This site on a phage protein from Absicoccus poses a problem of mixed chemistry: nonpolar side chains on its helices lie among acidic and basic groups, several of them on loops. A binder has to cover the greasy surface while accommodating charges of both signs. The one followed here is a helical minibinder of 77 residues. All structures and binding outcomes are computed estimates, and none has been measured.

Target sequence: MNTMQLEINGKEYTFKASIAFMRDLNKKVKEKANDRDVDVGMIYSLAGVIDRDIEALIDVLYAMNINFTPRIKKETLESYIEDCEDIDGLFDEVTDFLSKANVSKAKMKQLMDAIKKNQKGTK

Starting binder: MSRLARMRIIFSVIPLEYAENVDPETREKMEEIVEEAARKFVERLRDPEDALRIFIEVYREMAEEFEEVLEEARRRR

Binder helix 1 lies across target Val40, Tyr44, Ala47 and Leu111, while helix 3 meets Val40, Tyr44 and the stretch from Lys28 to Glu31. Each step makes substitutions in the current lead, which is at first the starting binder.

The first step is Arg8→Leu/Ile9→Leu/Glu17→Ala. Arg8 grazes target Asn118, Ile9 rests against target Leu111, Ala114, Ile115 and Asn118, and Glu17 pairs with target Lys107 while lying near Asp39. The predicted effect is that binding gets much weaker. No reliable bound arrangement emerges, so the cause is unclear, though reshaping the well-packed Ile9 is a plausible contributor.

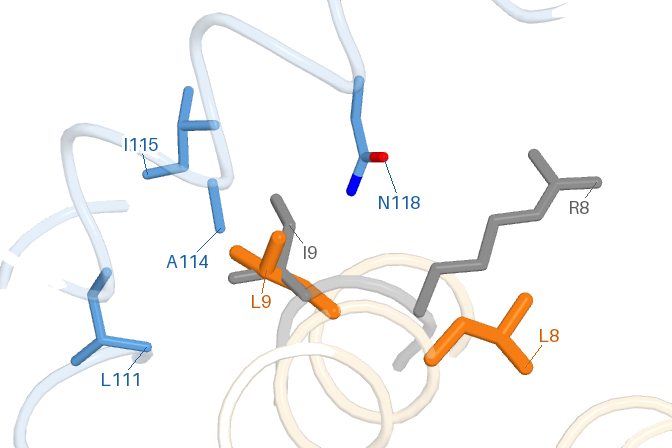
Binder Ile9→Leu and Arg8→Leu near target Leu111, Ala114, Ile115 and Asn118, with old side chains gray, new ones orange and target residues blue. Each close-up shows one of several predicted models, with close polar atoms joined by dashes; a bond that most other predictions lack is treated as absent in the text.

In Met1→Phe/Leu16→Phe, Met1 touches target Asp51 and Ile115 and makes a backbone hydrogen bond to Asp51, while Leu16 leans on target Gln110. Compared with the current lead, the pair is predicted to reduce affinity. Phe1 keeps the packing without the hydrogen bond, Phe16 hardly reaches Gln110, and binder Tyr18 leaves target Arg36. Rigid rings may fit these edges less well.

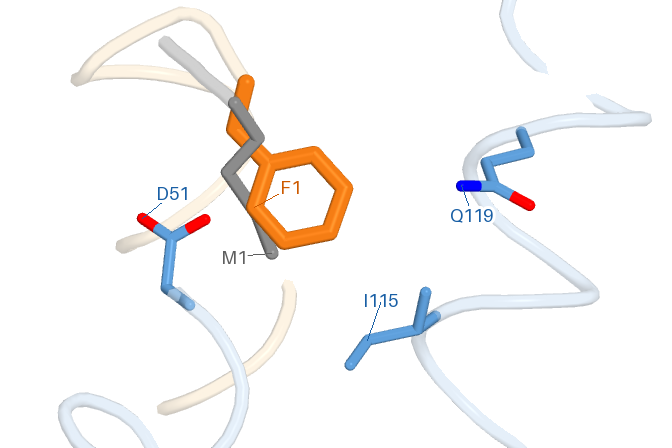
Met1→Phe beside target Asp51, Ile115 and Gln119.

Arg6→Tyr/Leu52→Gln/Tyr59→Leu replaces an arginine salt-bridged to target Asp51 and Asp53, along with residues touching target Lys28 and Val40, respectively. Modeling suggests much looser binding, with no dependable docking. Leaving two carboxylates without their cation is one likely cost.

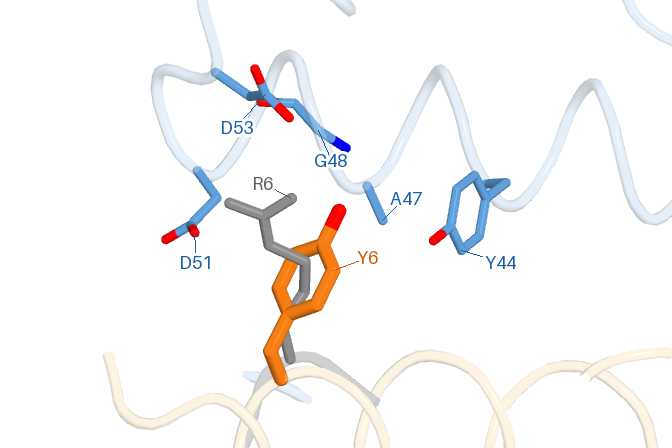
Arg6→Tyr among target Tyr44, Ala47, Gly48, Asp51 and Asp53.

Val13→Thr/Tyr18→Trp alters a valine set against target Gln110 and Leu111 and a tyrosine lying on target Arg36. The prediction is that binding weakens. Both new residues keep the same partners, so the contacts offer no explanation, although threonine's hydroxyl may be poorly suited to the leucine surface.

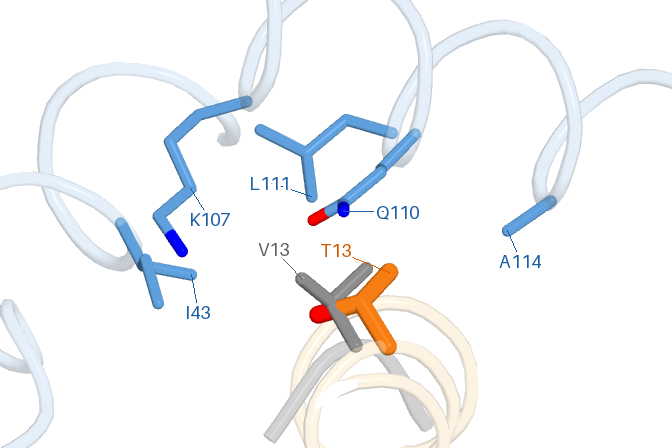
Val13→Thr with target Ile43, Lys107, Gln110, Leu111 and Ala114.

In Leu52→Ile/Phe55→His, the leucine contacts target Lys28 and the phenylalanine sits against target Val40 and Tyr44. The expected effect is far weaker binding. The model finds no convincing complex, perhaps because a smaller, polar ring covers that hydrophobic patch badly.

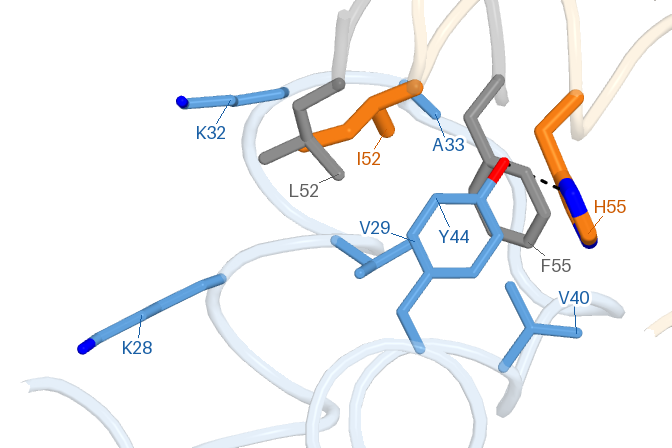
Leu52→Ile and Phe55→His near target Lys28, Val29, Val40 and Tyr44.

Arg6→Thr/Ile14→Met/Ala63→Lys changes the partner of target Asp51 and Asp53, an isoleucine on target Val40, and an alanine with no steady contact. This set is predicted to reduce affinity sharply, and its placement on the target is uncertain. Removing the charge at position 6 is again a suspect, though not an isolated one.

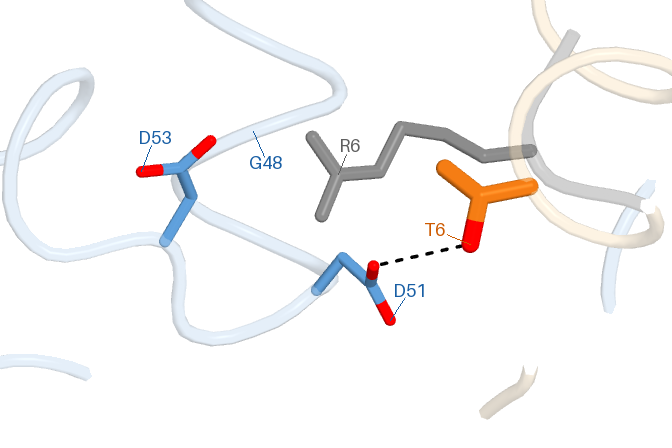
Arg6→Thr near target Gly48, Asp51 and Asp53.

For Ala37→Ser/Arg60→Glu, Ala37 lies off the interface in helix 2 and Arg60 forms a salt bridge with target Glu31. The modeled complex suggests tighter binding, and this design becomes the current lead. Ser37 makes no steady contact and Glu60 only brushes target Lys32 and Asn34, so direct contacts do not explain the gain. An acid may suit this lysine-rich stretch better overall.

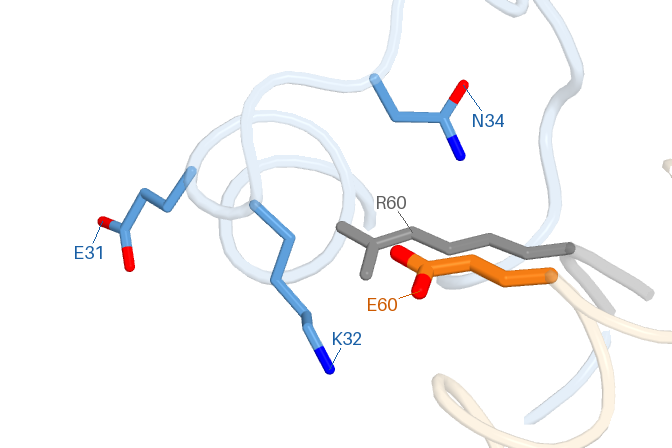
Arg60→Glu beside target Glu31, Lys32 and Asn34.

Arg6→Lys/Leu16→Asn revisits the arginine on target Asp51 and Asp53 and the leucine on target Gln110. By prediction, binding stays about as it is, so the lead is kept. Lys6 preserves both salt bridges, while Asn16 scarcely meets Gln110 and binder Met1 loses its hydrogen bond. Positive charge at position 6 seems to matter more than which residue supplies it.

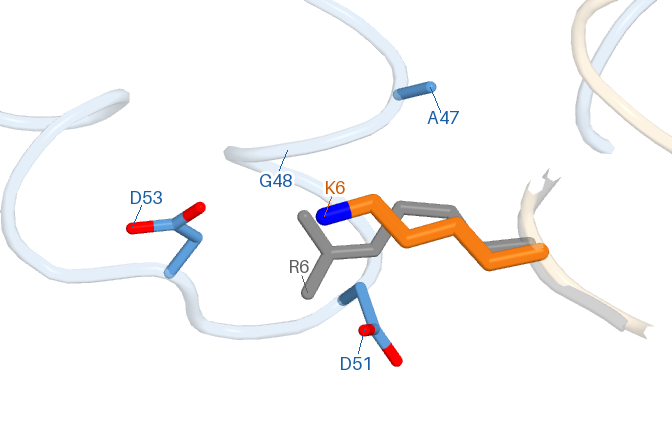
Arg6→Lys with target Ala47, Gly48, Asp51 and Asp53.

In Pro15→Met/Glu17→Ala/Glu32→Arg, only Glu17 has a steady partner, its salt bridge to target Lys107. The predicted effect is much stronger binding, and all three substitutions enter the current lead. Ala17 touches target Val38 and its backbone hydrogen-bonds to target Arg36, while Met15 and Arg32 stay off the interface. A small neutral residue may let the loop approach, and removing proline may steady helix 1. Neither can take sole credit, and Ala17 was also present in the first step's predicted loss.

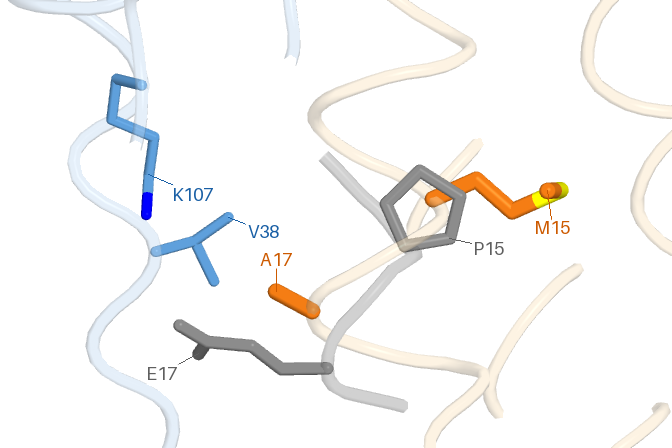
Glu17→Ala and Pro15→Met near target Val38 and Lys107.

Arg8→Ala/Val34→Tyr/Phe55→Trp involves an arginine grazing target Asn118, a valine outside the interface, and the ring on target Val40 and Tyr44. Compared with the current lead, it is predicted to reduce affinity greatly. Ala8 and Tyr34 have no steady partners. Trp55 keeps both of its own, but binder Ile14 loses target Ile43, and binder Tyr18 and Glu67 lose target Arg36. The larger ring may push the surfaces apart.

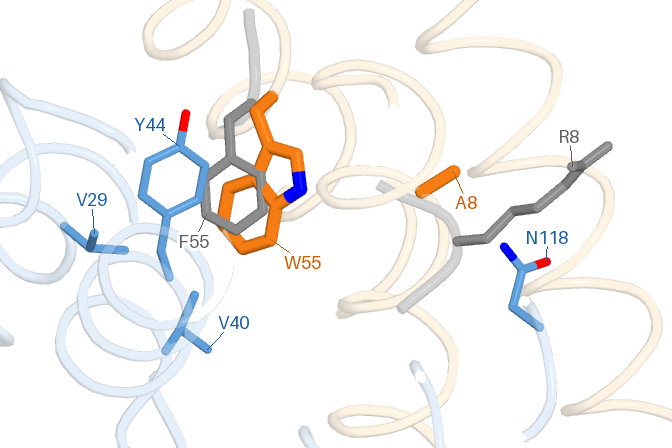
Phe55→Trp and Arg8→Ala with target Val29, Val40, Tyr44 and Asn118.

In Ala5→His/Glu60→Asp, Ala5 just reaches target Asn118 and Glu60 now rests on target Lys32. Modeling suggests little change in binding, and the lead stands. His5 lies against Asn118 and Asp60 forms a salt bridge with Lys32, but binder Ala17 loses its hydrogen bond. These gains and losses may cancel.

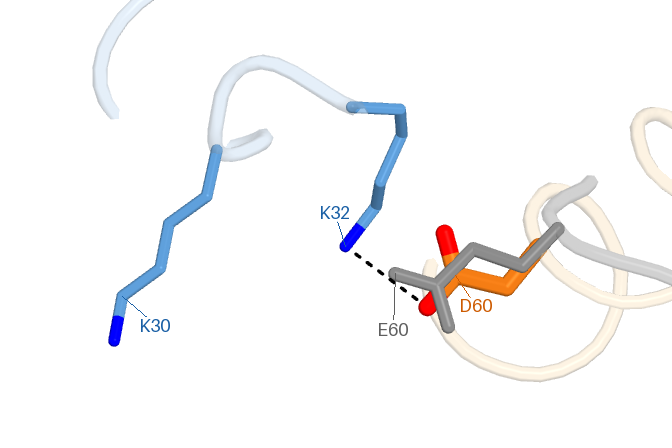
Glu60→Asp beside target Lys30 and Lys32.

Ser12→Asp/Phe55→Trp combines a serine lacking steady contacts with the phenylalanine on target Val40 and Tyr44. The computed result is far weaker binding. Asp12 finds no partner, Trp55 additionally reaches target Val29, and binder Tyr18 slips off target Val38. Extra bulk at position 55 is again suspect, although aspartate could also destabilize helix 1.

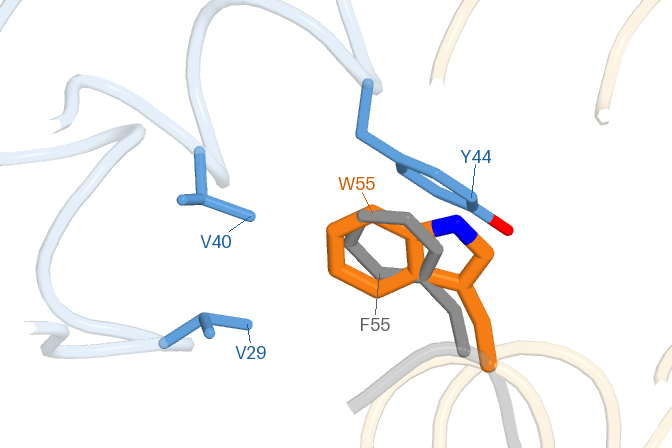
Phe55→Trp against target Val29, Val40 and Tyr44.

Ser12→Glu/Tyr59→Val changes the same serine and a tyrosine covering target Val29 and Val40. Binding is expected to be neither stronger nor weaker, leaving the lead in place. Glu12 pairs with target Lys117, and Val59 touches target Glu31 and Val40. Binder Ala17 and Tyr18 shift toward target Asn34 and Ala33, suggesting that the loop can settle in more than one way.

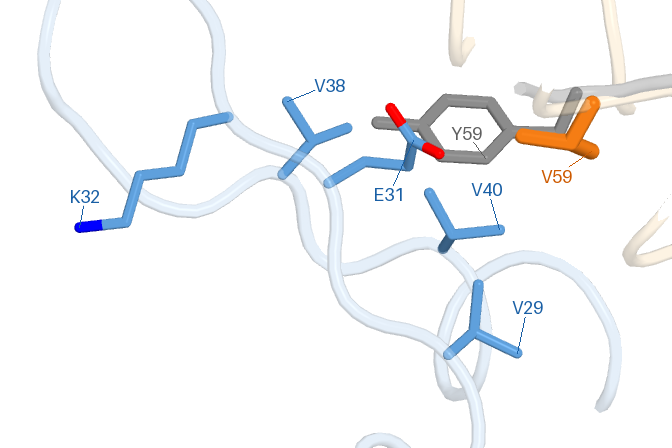
Tyr59→Val with target Val29, Glu31, Lys32, Val38 and Val40.

In Val13→His/Ala17→Lys/Ile56→Val, Val13 contacts target Ile43, Gln110 and Leu111, Ala17 meets target Arg36 and Val38, and Ile56 touches target Val29. The combination is predicted to reduce affinity substantially. Val56 keeps its partner and His13 adds a hydrogen bond to Gln110. Lys17 trades alanine's contacts for a salt bridge to target Asp39, close to the like charge of Lys107. That repulsion and a polar ring in a greasy spot may outweigh the new bonds.

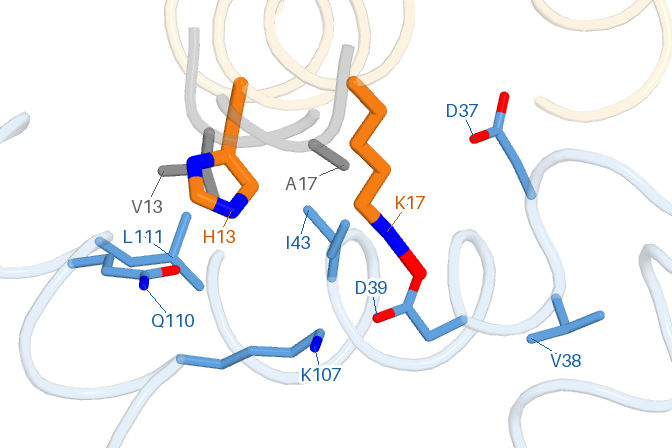
Val13→His and Ala17→Lys near target Val38, Asp39, Ile43, Lys107, Gln110 and Leu111.

Ile9→Leu/Val13→Glu alters neighbors on helix 1, the first against target Ala114, Ile115 and Asn118 and the second against target Ile43, Gln110 and Leu111. The modeled complex suggests looser binding. Leu9 exchanges Asn118 for Leu111, while Glu13 and binder Leu16 both lose Gln110. Placing a carboxylate against Ile43 and Leu111 probably costs hydration with little return.

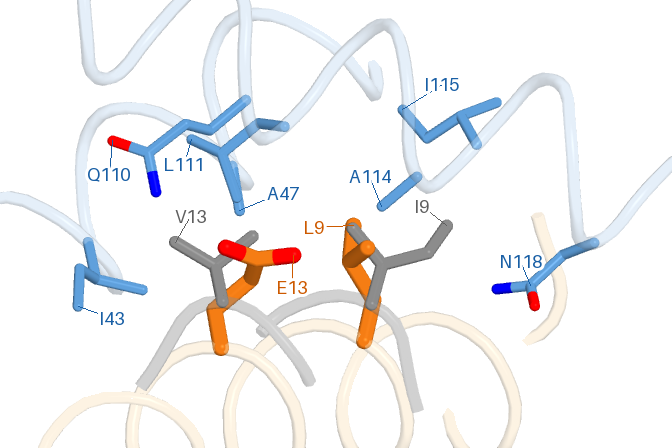
Val13→Glu and Ile9→Leu with target Ile43, Gln110, Leu111, Ala114, Ile115 and Asn118.

Ala5→Glu/Arg8→Lys/Ile56→Glu replaces two residues that skim target Asn118 and one on target Val29. Predicted binding is essentially unchanged, so none is adopted. Glu5 and Lys8 remain marginal, while Glu56 keeps Val29 and hydrogen-bonds to the backbone of target Lys30. These positions appear exposed enough to accept charge.

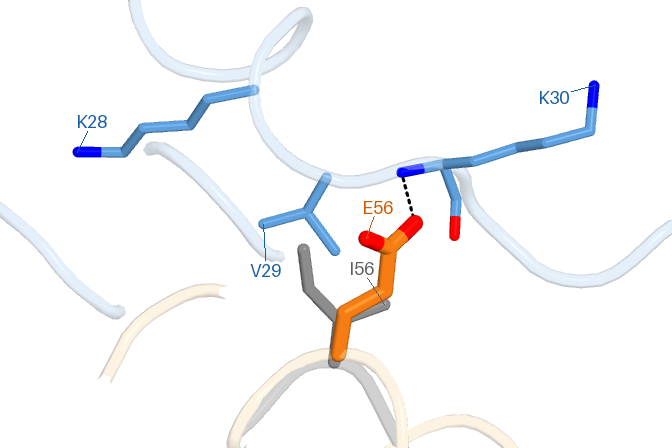
Ile56→Glu beside target Lys28, Val29 and Lys30.

In Leu52→Glu/Glu67→Tyr, Leu52 touches target Lys28 and Tyr44, and Glu67 pairs with target Arg36. The expected effect on binding is about neutral, and the lead is retained. Glu52 gives up Tyr44 but forms a salt bridge with Lys28. Tyr67 hydrogen-bonds to target Glu31 and the backbone of Lys32, while binder Glu20 takes over Arg36. The new polar contacts seem to compensate for those lost.

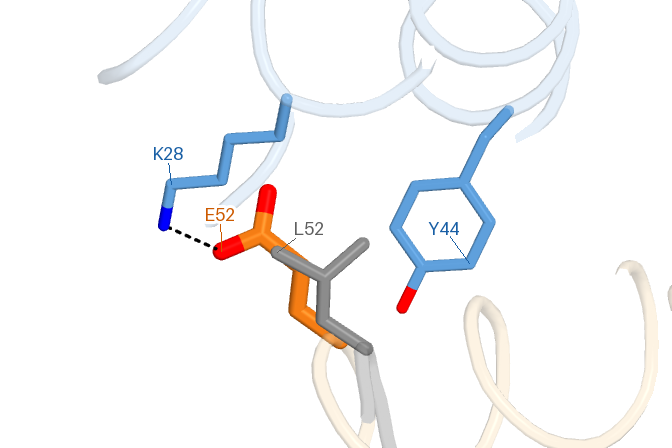
Leu52→Glu with target Lys28 and Tyr44.

Ile10→Pro/Phe55→Tyr changes an isoleucine on target Tyr44 and Ala47 and the ring on target Val40 and Tyr44. It is predicted to reduce affinity steeply. Tyr55 adds a hydrogen bond to the Val40 backbone, but Pro10 loses Tyr44 and binder Met1 detaches. Proline probably distorts helix 1, which leaves the hydroxyl's own effect unknown.

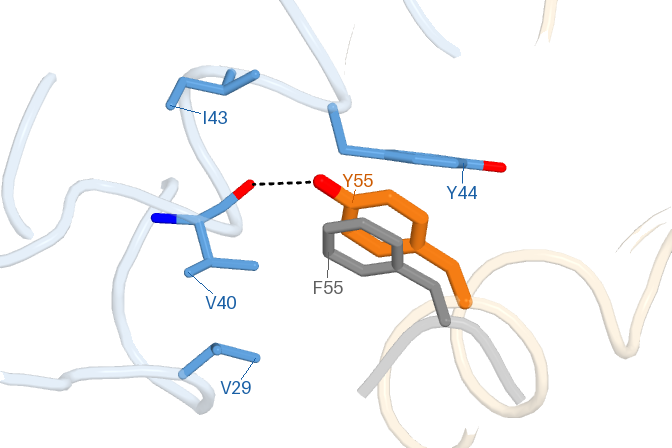
Phe55→Tyr among target Val29, Val40, Ile43 and Tyr44.

Arg6→Pro/Phe55→Trp replaces the cation on target Asp51 and Asp53 together with that same ring. Modeling suggests far looser binding. Pro6 touches Asp51 without either salt bridge, and binder Met1 lets go, although binder Arg8 gains a hydrogen bond to target Asn118. Trp55 keeps Val40 and Tyr44. Lost charge, helix distortion and ring bulk could all contribute.

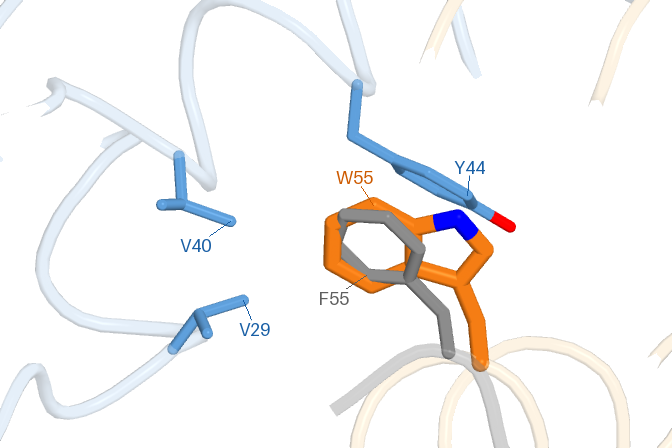
Phe55→Trp near target Val29, Val40 and Tyr44.

The best design overall carries Pro15→Met/Glu17→Ala/Glu32→Arg/Ala37→Ser/Arg60→Glu. It is predicted to bind far more strongly than the starting binder, and its interface is modeled with confidence.

Final binder: MSRLARMRIIFSVIMLAYAENVDPETREKMERIVEESARKFVERLRDPEDALRIFIEVYEEMAEEFEEVLEEARRRR

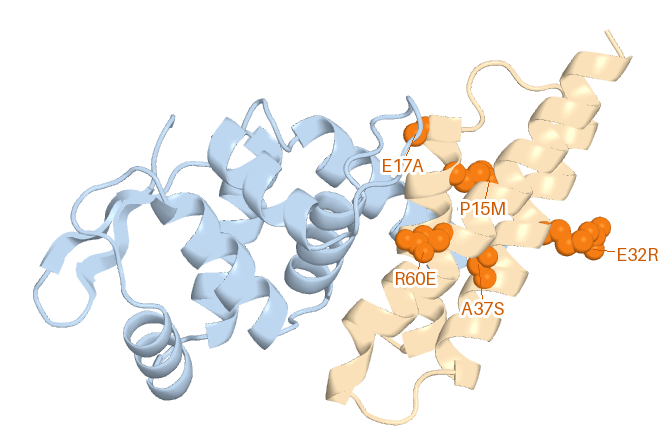
The whole final complex, with the target pale blue, the binder pale orange and side chains that differ from the start as orange spheres.

The predictions favor a nonpolar center, with binder Ile9, Ile10, Val13 and Ile14 along the target's helices and Phe55 on target Val40 and Tyr44. Beside it they favor arginine or lysine at binder position 6, facing target Asp51 and Asp53. The improved designs also have an acid at position 60 near target Lys32 and, in the best one, alanine at 17 against target Arg36 and Val38. Binder positions 5, 16, 52, 56, 59 and 67 accept some variation.

Because substitutions always came in groups, the cautions rest on patterns. The predictions argue against an uncharged residue at binder position 6, polar groups at 13, leucine at 9, proline within helix 1, and histidine, tyrosine or tryptophan at 55. A new salt bridge or hydrogen bond is not by itself a sign of stronger predicted binding.